Student: A glutamate on a helix of elongation factor 1-beta, beside an exposed strand edge, sits in the middle of this nanobody's site.
The target sequence: MGMVAMTYKLNPNSEVEDINAESIAEAVKSLASDSYDIQAVDVKPLAFGLKFVQVHVVMSDKEGGLSDAFEEKMSLIHGVGEIEVLSMGLL
The starting nanobody, numbered sequentially: QVQLQESGGGLVMTGGSLRLSCAVSGRTLSTLNMAWFRQAPGKEREFVSGMGRSGRTTYSADSVKDRFTISRDKTKNTVYLQMNSLKPEDTAVYYCAAGEGPWSFNRVDADGYAYWGQGTQVTVSS

Predicted structure:
Amino acid sequence: MGMVAMTYKLNPNSEVEDINAESIAEAVKSLASDSYDIQAVDVKPLAFGLKFVQVHVVMSDKEGGLSDAFEEKMSLIHGVGEIEVLSMGLL
Amino acid sequence: QVQLQESGGGLVMTGGSLRLSCAVSGRTLSTLNMAWFRQAPGKEREFVSGMGRSGRTTYSADSVKDRFTISRDKTKNTVYLQMNSLKPEDTAVYYCAAGEGPWSFNRVDADGYAYWGQGTQVTVSS
């Protein structure tokens, strides 16, 4: 059974004021499950005092829908805007 | 039937910017994963940047990240590629591509996209 490592950058939603990147990071950590092995969640500086959240997660590659579902869950977190995939690789 | 029409290519100097457009007909953007590929003479077609059908998730090749940004306008059913800081190495025919299903690990593989535009030429000169 193959595994895929995904690294995501969660950009702040430009339509939301006073985004708390640390709260976003905690919400991402709560998504851990048998399907989603969250390896790291880091808050990093972006620009002009804004921050983004970087997520490193491992999941199975046998289903095409696991990354879609994880990305959807993250998109529903308050303050999350565009989600960039920084890397993905088979393990 | 999905149809894709690219526009916005042209000649630009090194360091310049262009914005490519891909008008989509026959299906709404919310049902399609969209991507830009490019092919330089004598080279294989390569993935540039893509966007999942939700419009929230993007992925770009390392060679263009930080310079190229994919976006869309659902009211115009159009996908864009903003290309900044252009280099001679970016010279290629740029293709818009569309695919169905989960936007997953085949997102960089041309075989994951069933529908293709005819391409638009981008030429970057010194």

Tutor: That is the target's Glu71. The binder's CDR2 pairs with the strand, while CDR3 lies along the helix. All structures and outcomes here are computed predictions, not measurements.

Student: The binder's Arg107, in CDR3, forms a salt bridge with the target's Glu71 and rests against Met88. With R107V, is predicted binding tightened or loosened?

Tutor: Greatly loosened, with no reliable pose. Valine is short and uncharged, so the salt bridge is presumably lost.

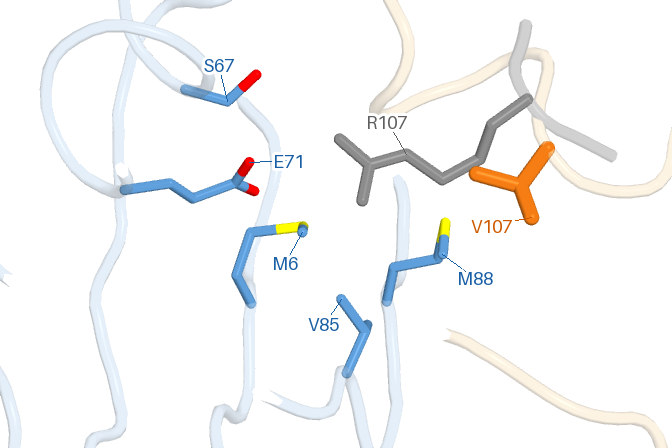
R107V near the target's Ser67, Glu71 and Met88, with the old side chain gray, the new one orange and target residues blue. Throughout, dashed lines are the polar contacts of just the one model drawn; a bond that most other predictions lack is treated as absent in the text.

Student: Thr58 in CDR2 hydrogen-bonds to the target's Glu82 and pairs its backbone with Ile83 and Val85. Would T58Y disrupt binding?

Tutor: Yes, severely, in the prediction. No convincing complex emerges. A bulky ring may not fit where threonine supports the strand pairing.

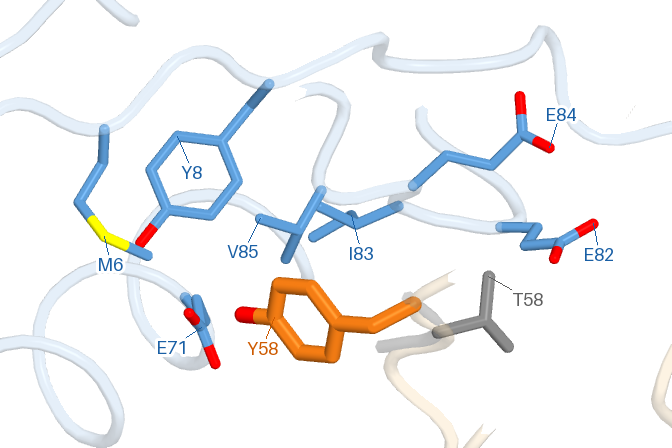
T58Y near the target's Glu82, Ile83 and Val85.

Student: The binder's Thr57 leans on the target's Glu71. Is T57I expected to keep, gain or lose binding?

Tutor: Likely to gain it, and this becomes the baseline. Ile57 touches the target's Ile83 as well as Glu71, and the binder's Pro102 settles against Asp68. Isoleucine probably adds hydrophobic contact while keeping threonine's strand-friendly beta branch.

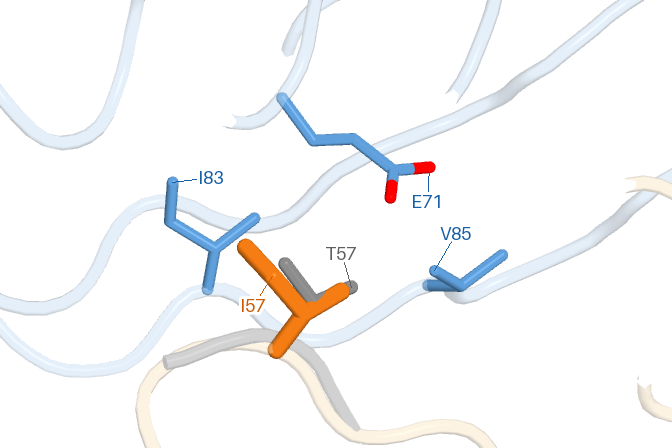
T57I near the target's Glu71, Ile83 and Val85.

Student: With Ile57 against the target's Glu71 and Ile83, what's I57M likely to do to binding?

Tutor: Likely diminish it sharply, leaving the pose uncertain. Methionine is hydrophobic too, but unbranched and flexible, which suggests that shape matters here.

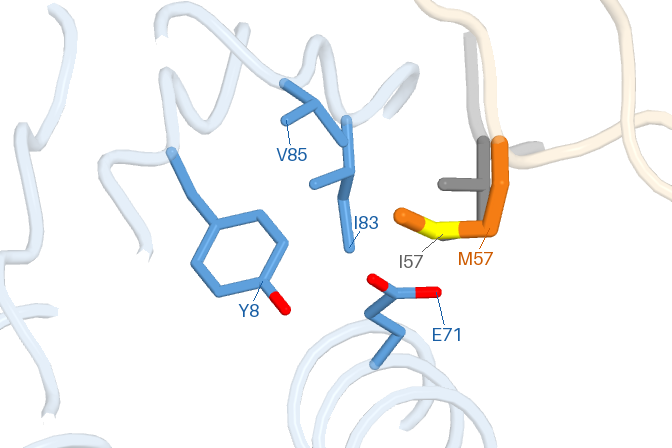
I57M near the target's Tyr8, Glu71 and Ile83.

Student: Tyr59 in CDR2 lies against the target's Val85 and Met88. State whether Y59K is favourable or unfavourable for binding.

Tutor: Strongly unfavourable, as modelled, with no trustworthy pose. A positive charge may sit poorly beside those nonpolar side chains.

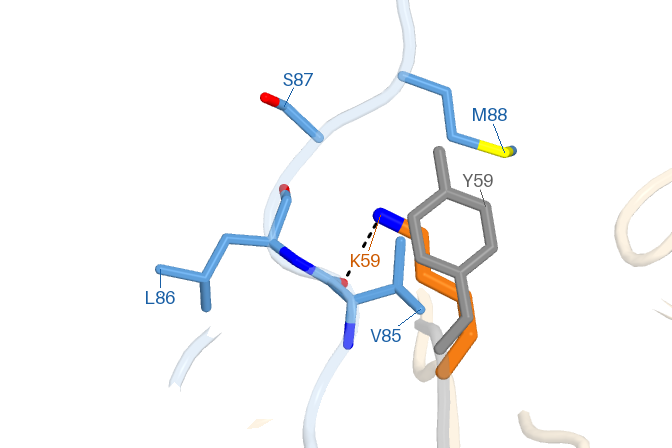
Y59K near the target's Val85, Leu86 and Met88.

Student: Pro102 in CDR3 rests on the target's Asp68. Does P102G tighten or loosen predicted binding?

Tutor: It loosens it. Glycine only grazes Asp68, and the binder's Arg53 loses its salt bridge to that residue, although Trp103 gains a backbone hydrogen bond there. Proline's rigidity probably helps hold the loop in place.

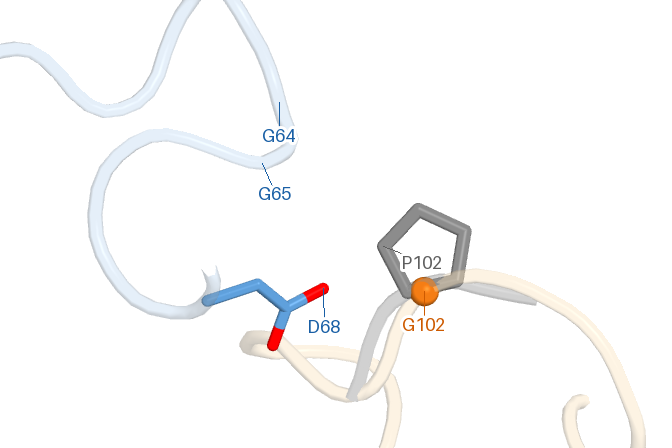
P102G near the target's Gly64, Gly65 and Asp68.

Student: Back to the binder's Tyr59, on the target's Val85 and Met88. Would Y59N disrupt binding?

Tutor: No, it enhances predicted binding and joins Ile57 in the baseline. Asn59 keeps the Val85 contact and gives up Met88. Losing a contact hardly explains a gain, but a smaller, neutral polar group may suit this edge.

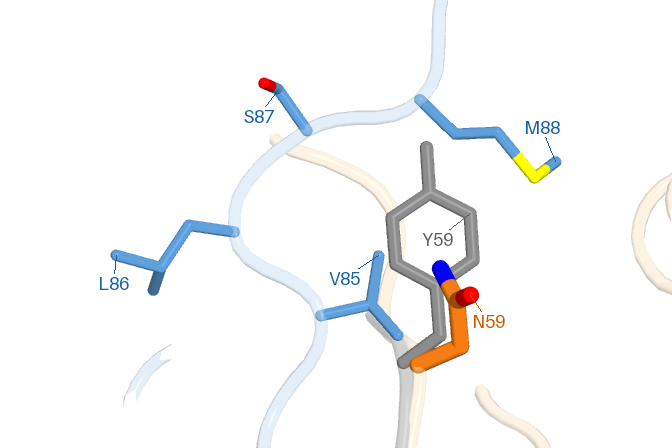
Y59N near the target's Val85, Leu86 and Met88.

Student: Trp103 in CDR3 only brushes the target's Ser67, Asp68 and Glu71. Should W103R keep, gain or lose binding?

Tutor: Likely to lose a great deal, with no dependable pose despite the acidic neighbours. Such light contacts don't explain it; tryptophan may support the loop's own shape.

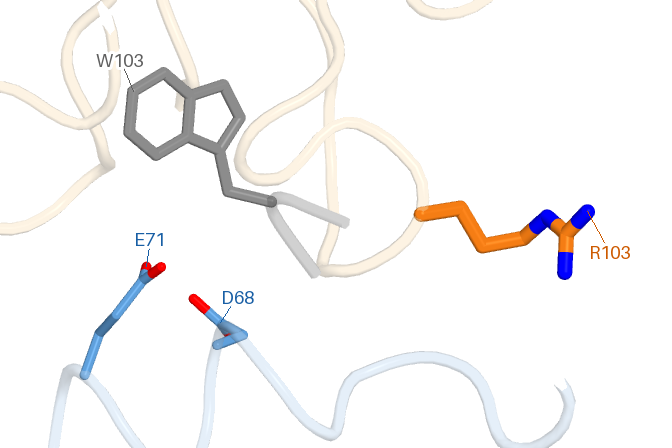
W103R near the target's Asp68 and Glu71.

Student: What's I57D likely to do, given that the binder's Ile57 touches the target's Glu71 and Ile83?

Tutor: Likely weaken binding badly, and the model finds no clear placement. Aspartate would remove hydrophobic contact and put a negative charge beside Glu71.

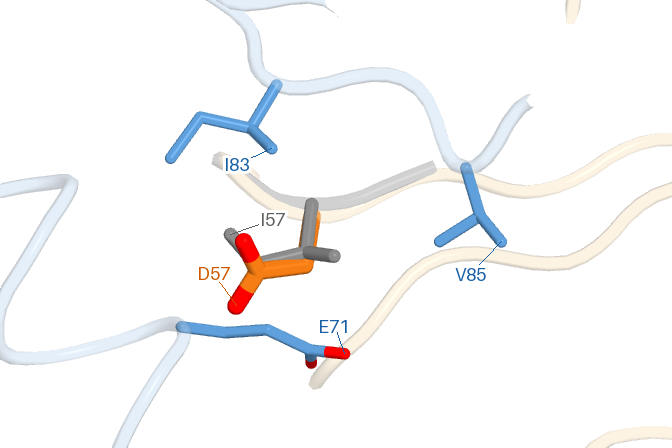
I57D near the target's Glu71, Ile83 and Val85.

Student: Phe105 in CDR3 nestles among the target's Val4, Met6, Met59, Asp61, Ser67 and Met88. Is F105H favourable or unfavourable?

Tutor: Very unfavourable for predicted binding. Histidine retains only Met88. The binder's Pro102 also loses its packing on Asp68, while Trp103 gains a backbone hydrogen bond to it. A smaller, polar ring seems a poor match for this methionine-rich pocket.

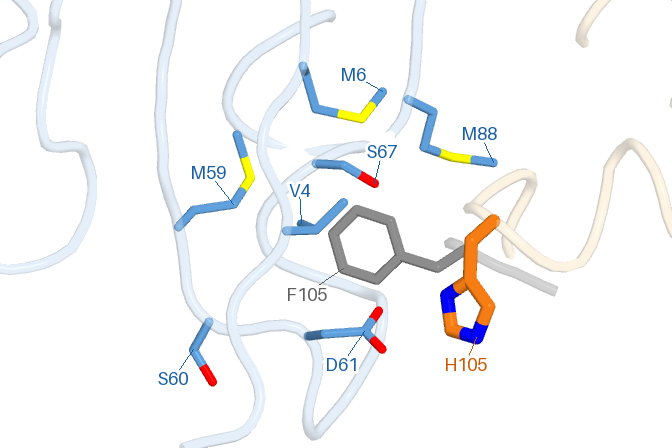
F105H near the target's Val4, Met6, Met59 and Met88.

Student: Arg56 in CDR2 touches the target's Ser75, hydrogen-bonds to the backbone of Ser75 and Val80, and pairs its own backbone with Ile83. With R56E, is binding tightened or loosened?

Tutor: Much loosened, by the look of the prediction, with no credible pose. Glutamate cannot donate hydrogen bonds to backbone carbonyls, and an acidic target may repel it.

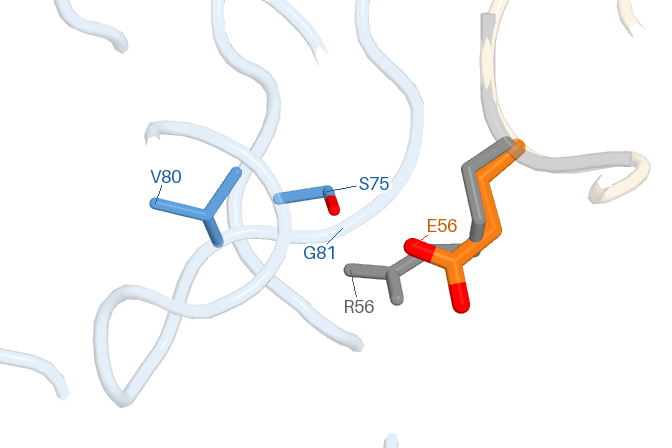
R56E near the target's Ser75, Val80 and Gly81.

Student: Would R56K, replacing the same arginine and its bonds to the target's Ser75 and Val80, disrupt binding?

Tutor: No, predicted binding improves, and the baseline takes Lys56. It keeps the Ser75 hydrogen bond and Ile83 pairing but drops Val80, while the binder's Trp103 gains a backbone bond to Asp68. Lysine may supply the positive charge with less bulk.

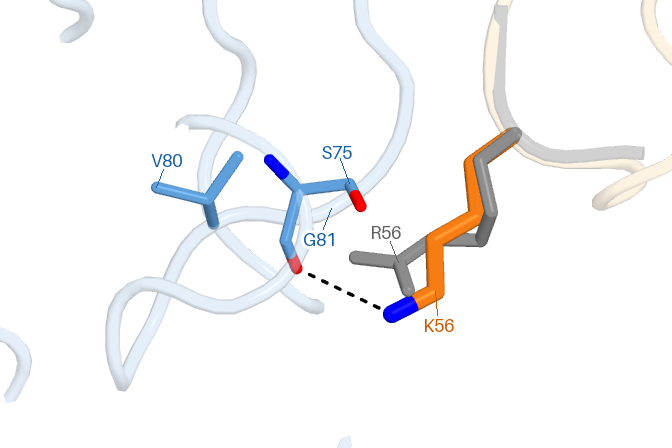
R56K near the target's Ser75, Val80 and Gly81.

Student: The binder's Ile57 still meets the target's Glu71 and Ile83. Is I57L expected to keep, gain or lose binding?

Tutor: Likely to lose heavily, without a settled pose. Leucine is the same size but branches one carbon farther out, which points to the beta branch as the useful feature.

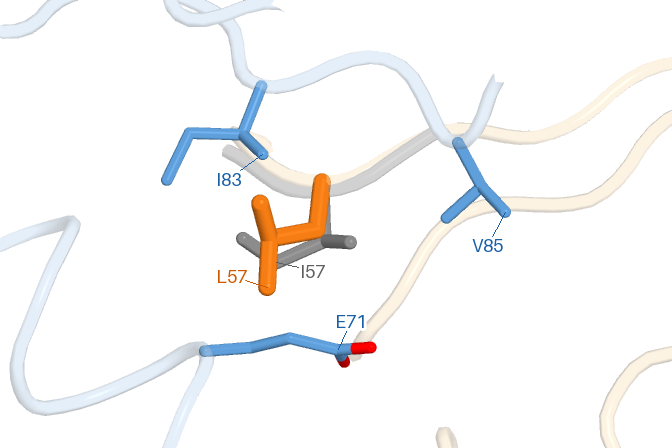
I57L near the target's Glu71, Ile83 and Val85.

Student: The binder's Arg107 now hydrogen-bonds to the target's Ser67, besides bridging to Glu71 and touching Met88. What's R107K likely to do to binding?

Tutor: Likely reduce it drastically, and no firm pose appears. Charge alone seems insufficient: arginine's longer reach and broad guanidinium group can serve both Ser67 and Glu71.

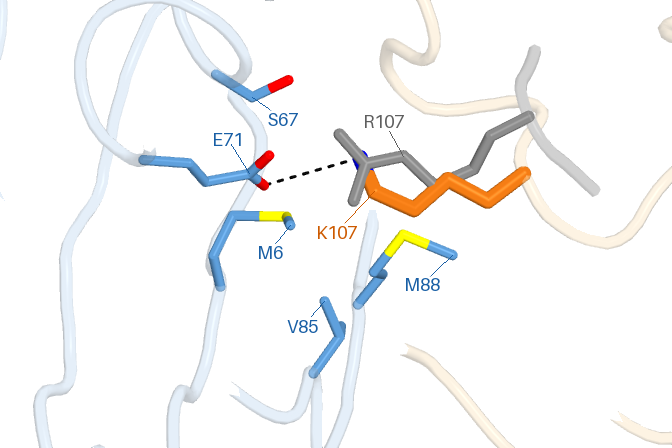
R107K near the target's Ser67, Glu71 and Met88.

Student: State whether R107P, replacing that arginine against the target's Ser67, Glu71 and Met88, is favourable or unfavourable.

Tutor: Highly unfavourable for predicted binding, again without a reliable complex. Proline offers neither charge nor a hydrogen-bond donor, and may distort the loop.

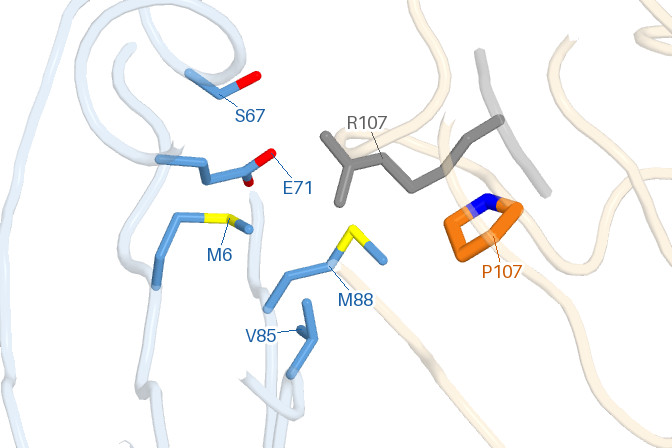
R107P near the target's Ser67, Glu71 and Met88.

Student: The binder's Asn59 touches the target's Val85. With N59Q, is predicted binding tightened or loosened?

Tutor: Tightened, so Gln59 enters the baseline. It still touches Val85. The binder's Trp103 gains a backbone hydrogen bond to Ser67, while Lys56 loses its bond to Ser75. The longer neutral amide may seat better, though these contacts don't settle why.

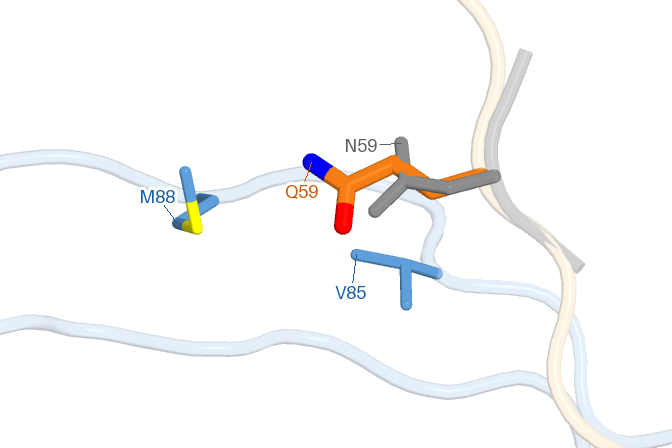
N59Q near the target's Val85 and Met88.

Student: On this baseline, with the binder's Ile57 still against the target's Glu71 and Ile83, would I57L disrupt binding?

Tutor: Yes, the predicted loss is large again. This time leucine has a pose, touching the target's Tyr8, Glu71 and Ile83. The binder's Lys56 regains its Ser75 bond and Trp103 loses its Ser67 bond. An extra contact apparently cannot replace the beta branch.

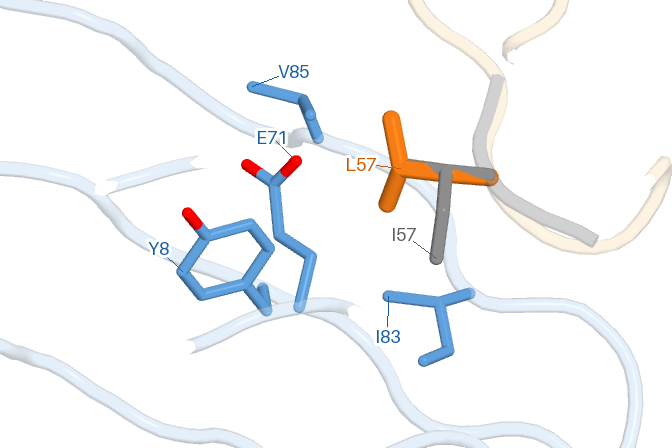
I57L near the target's Tyr8, Glu71 and Ile83.

Student: The binder's Pro102 remains against the target's Asp68. Is P102R expected to keep, gain or lose binding?

Tutor: Likely to lose it. Arginine lies against the target's Gly65 instead. The binder's Trp103 loses its backbone bonds to Ser67 and Asp68, and Arg107 its bond to Ser67, though Lys56 regains its bond to Ser75. As with glycine, the loop probably shifts without proline.

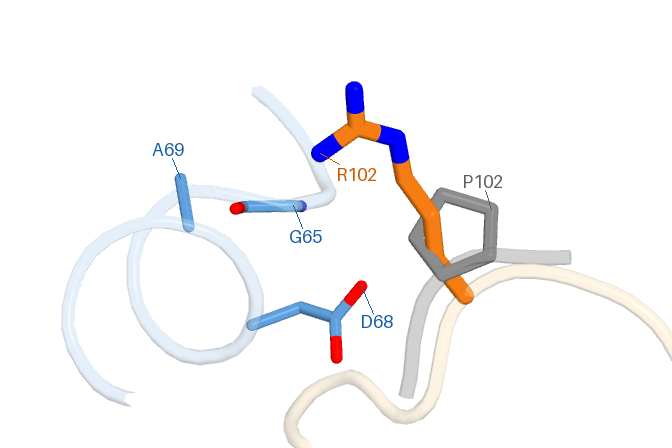
P102R near the target's Gly65, Asp68 and Ala69.

Student: Which candidate is best overall?

Tutor: The one carrying R56K+T57I+Y59Q, all in CDR2. Its predicted binding is far better than the starting design's, and its interface is modelled with confidence.
Its sequence: QVQLQESGGGLVMTGGSLRLSCAVSGRTLSTLNMAWFRQAPGKEREFVSGMGRSGKITQSADSVKDRFTISRDKTKNTVYLQMNSLKPEDTAVYYCAAGEGPWSFNRVDADGYAYWGQGTQVTVSS

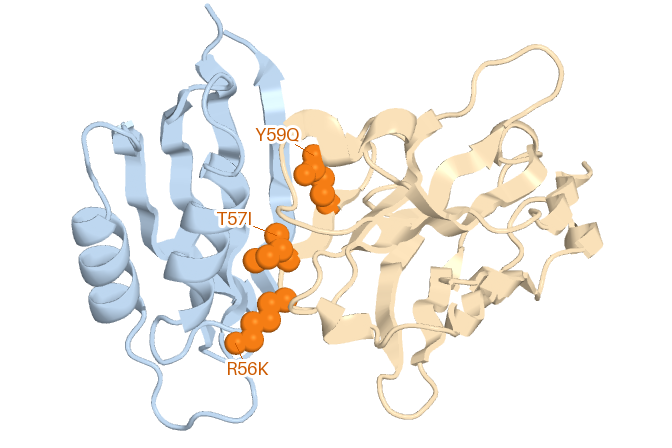
The whole final complex, with the target pale blue, the binder pale orange and side chains that differ from the start as orange spheres.

Student: So what does this target want from a binder?

Tutor: The predictions favour a CDR2 that pairs backbones with the target's Ile83 and Val85. Along it, the binder does best with lysine at 56, beta-branched isoleucine at 57, threonine at 58 bonding to Glu82, and a neutral amide, preferably glutamine, at 59.

Against the target's helix, they favour the binder's Pro102 and Trp103, with Arg53 bridging to Asp68 and Arg107 engaging Ser67 and Glu71. The binder's Phe105 fills the methionine-rich pocket.

They disfavour acids at binder positions 56 and 57, tyrosine at 58, lysine at 59, and every CDR3 substitution tried. Even close relatives, such as leucine at 57 or lysine at 107, carry a large predicted cost.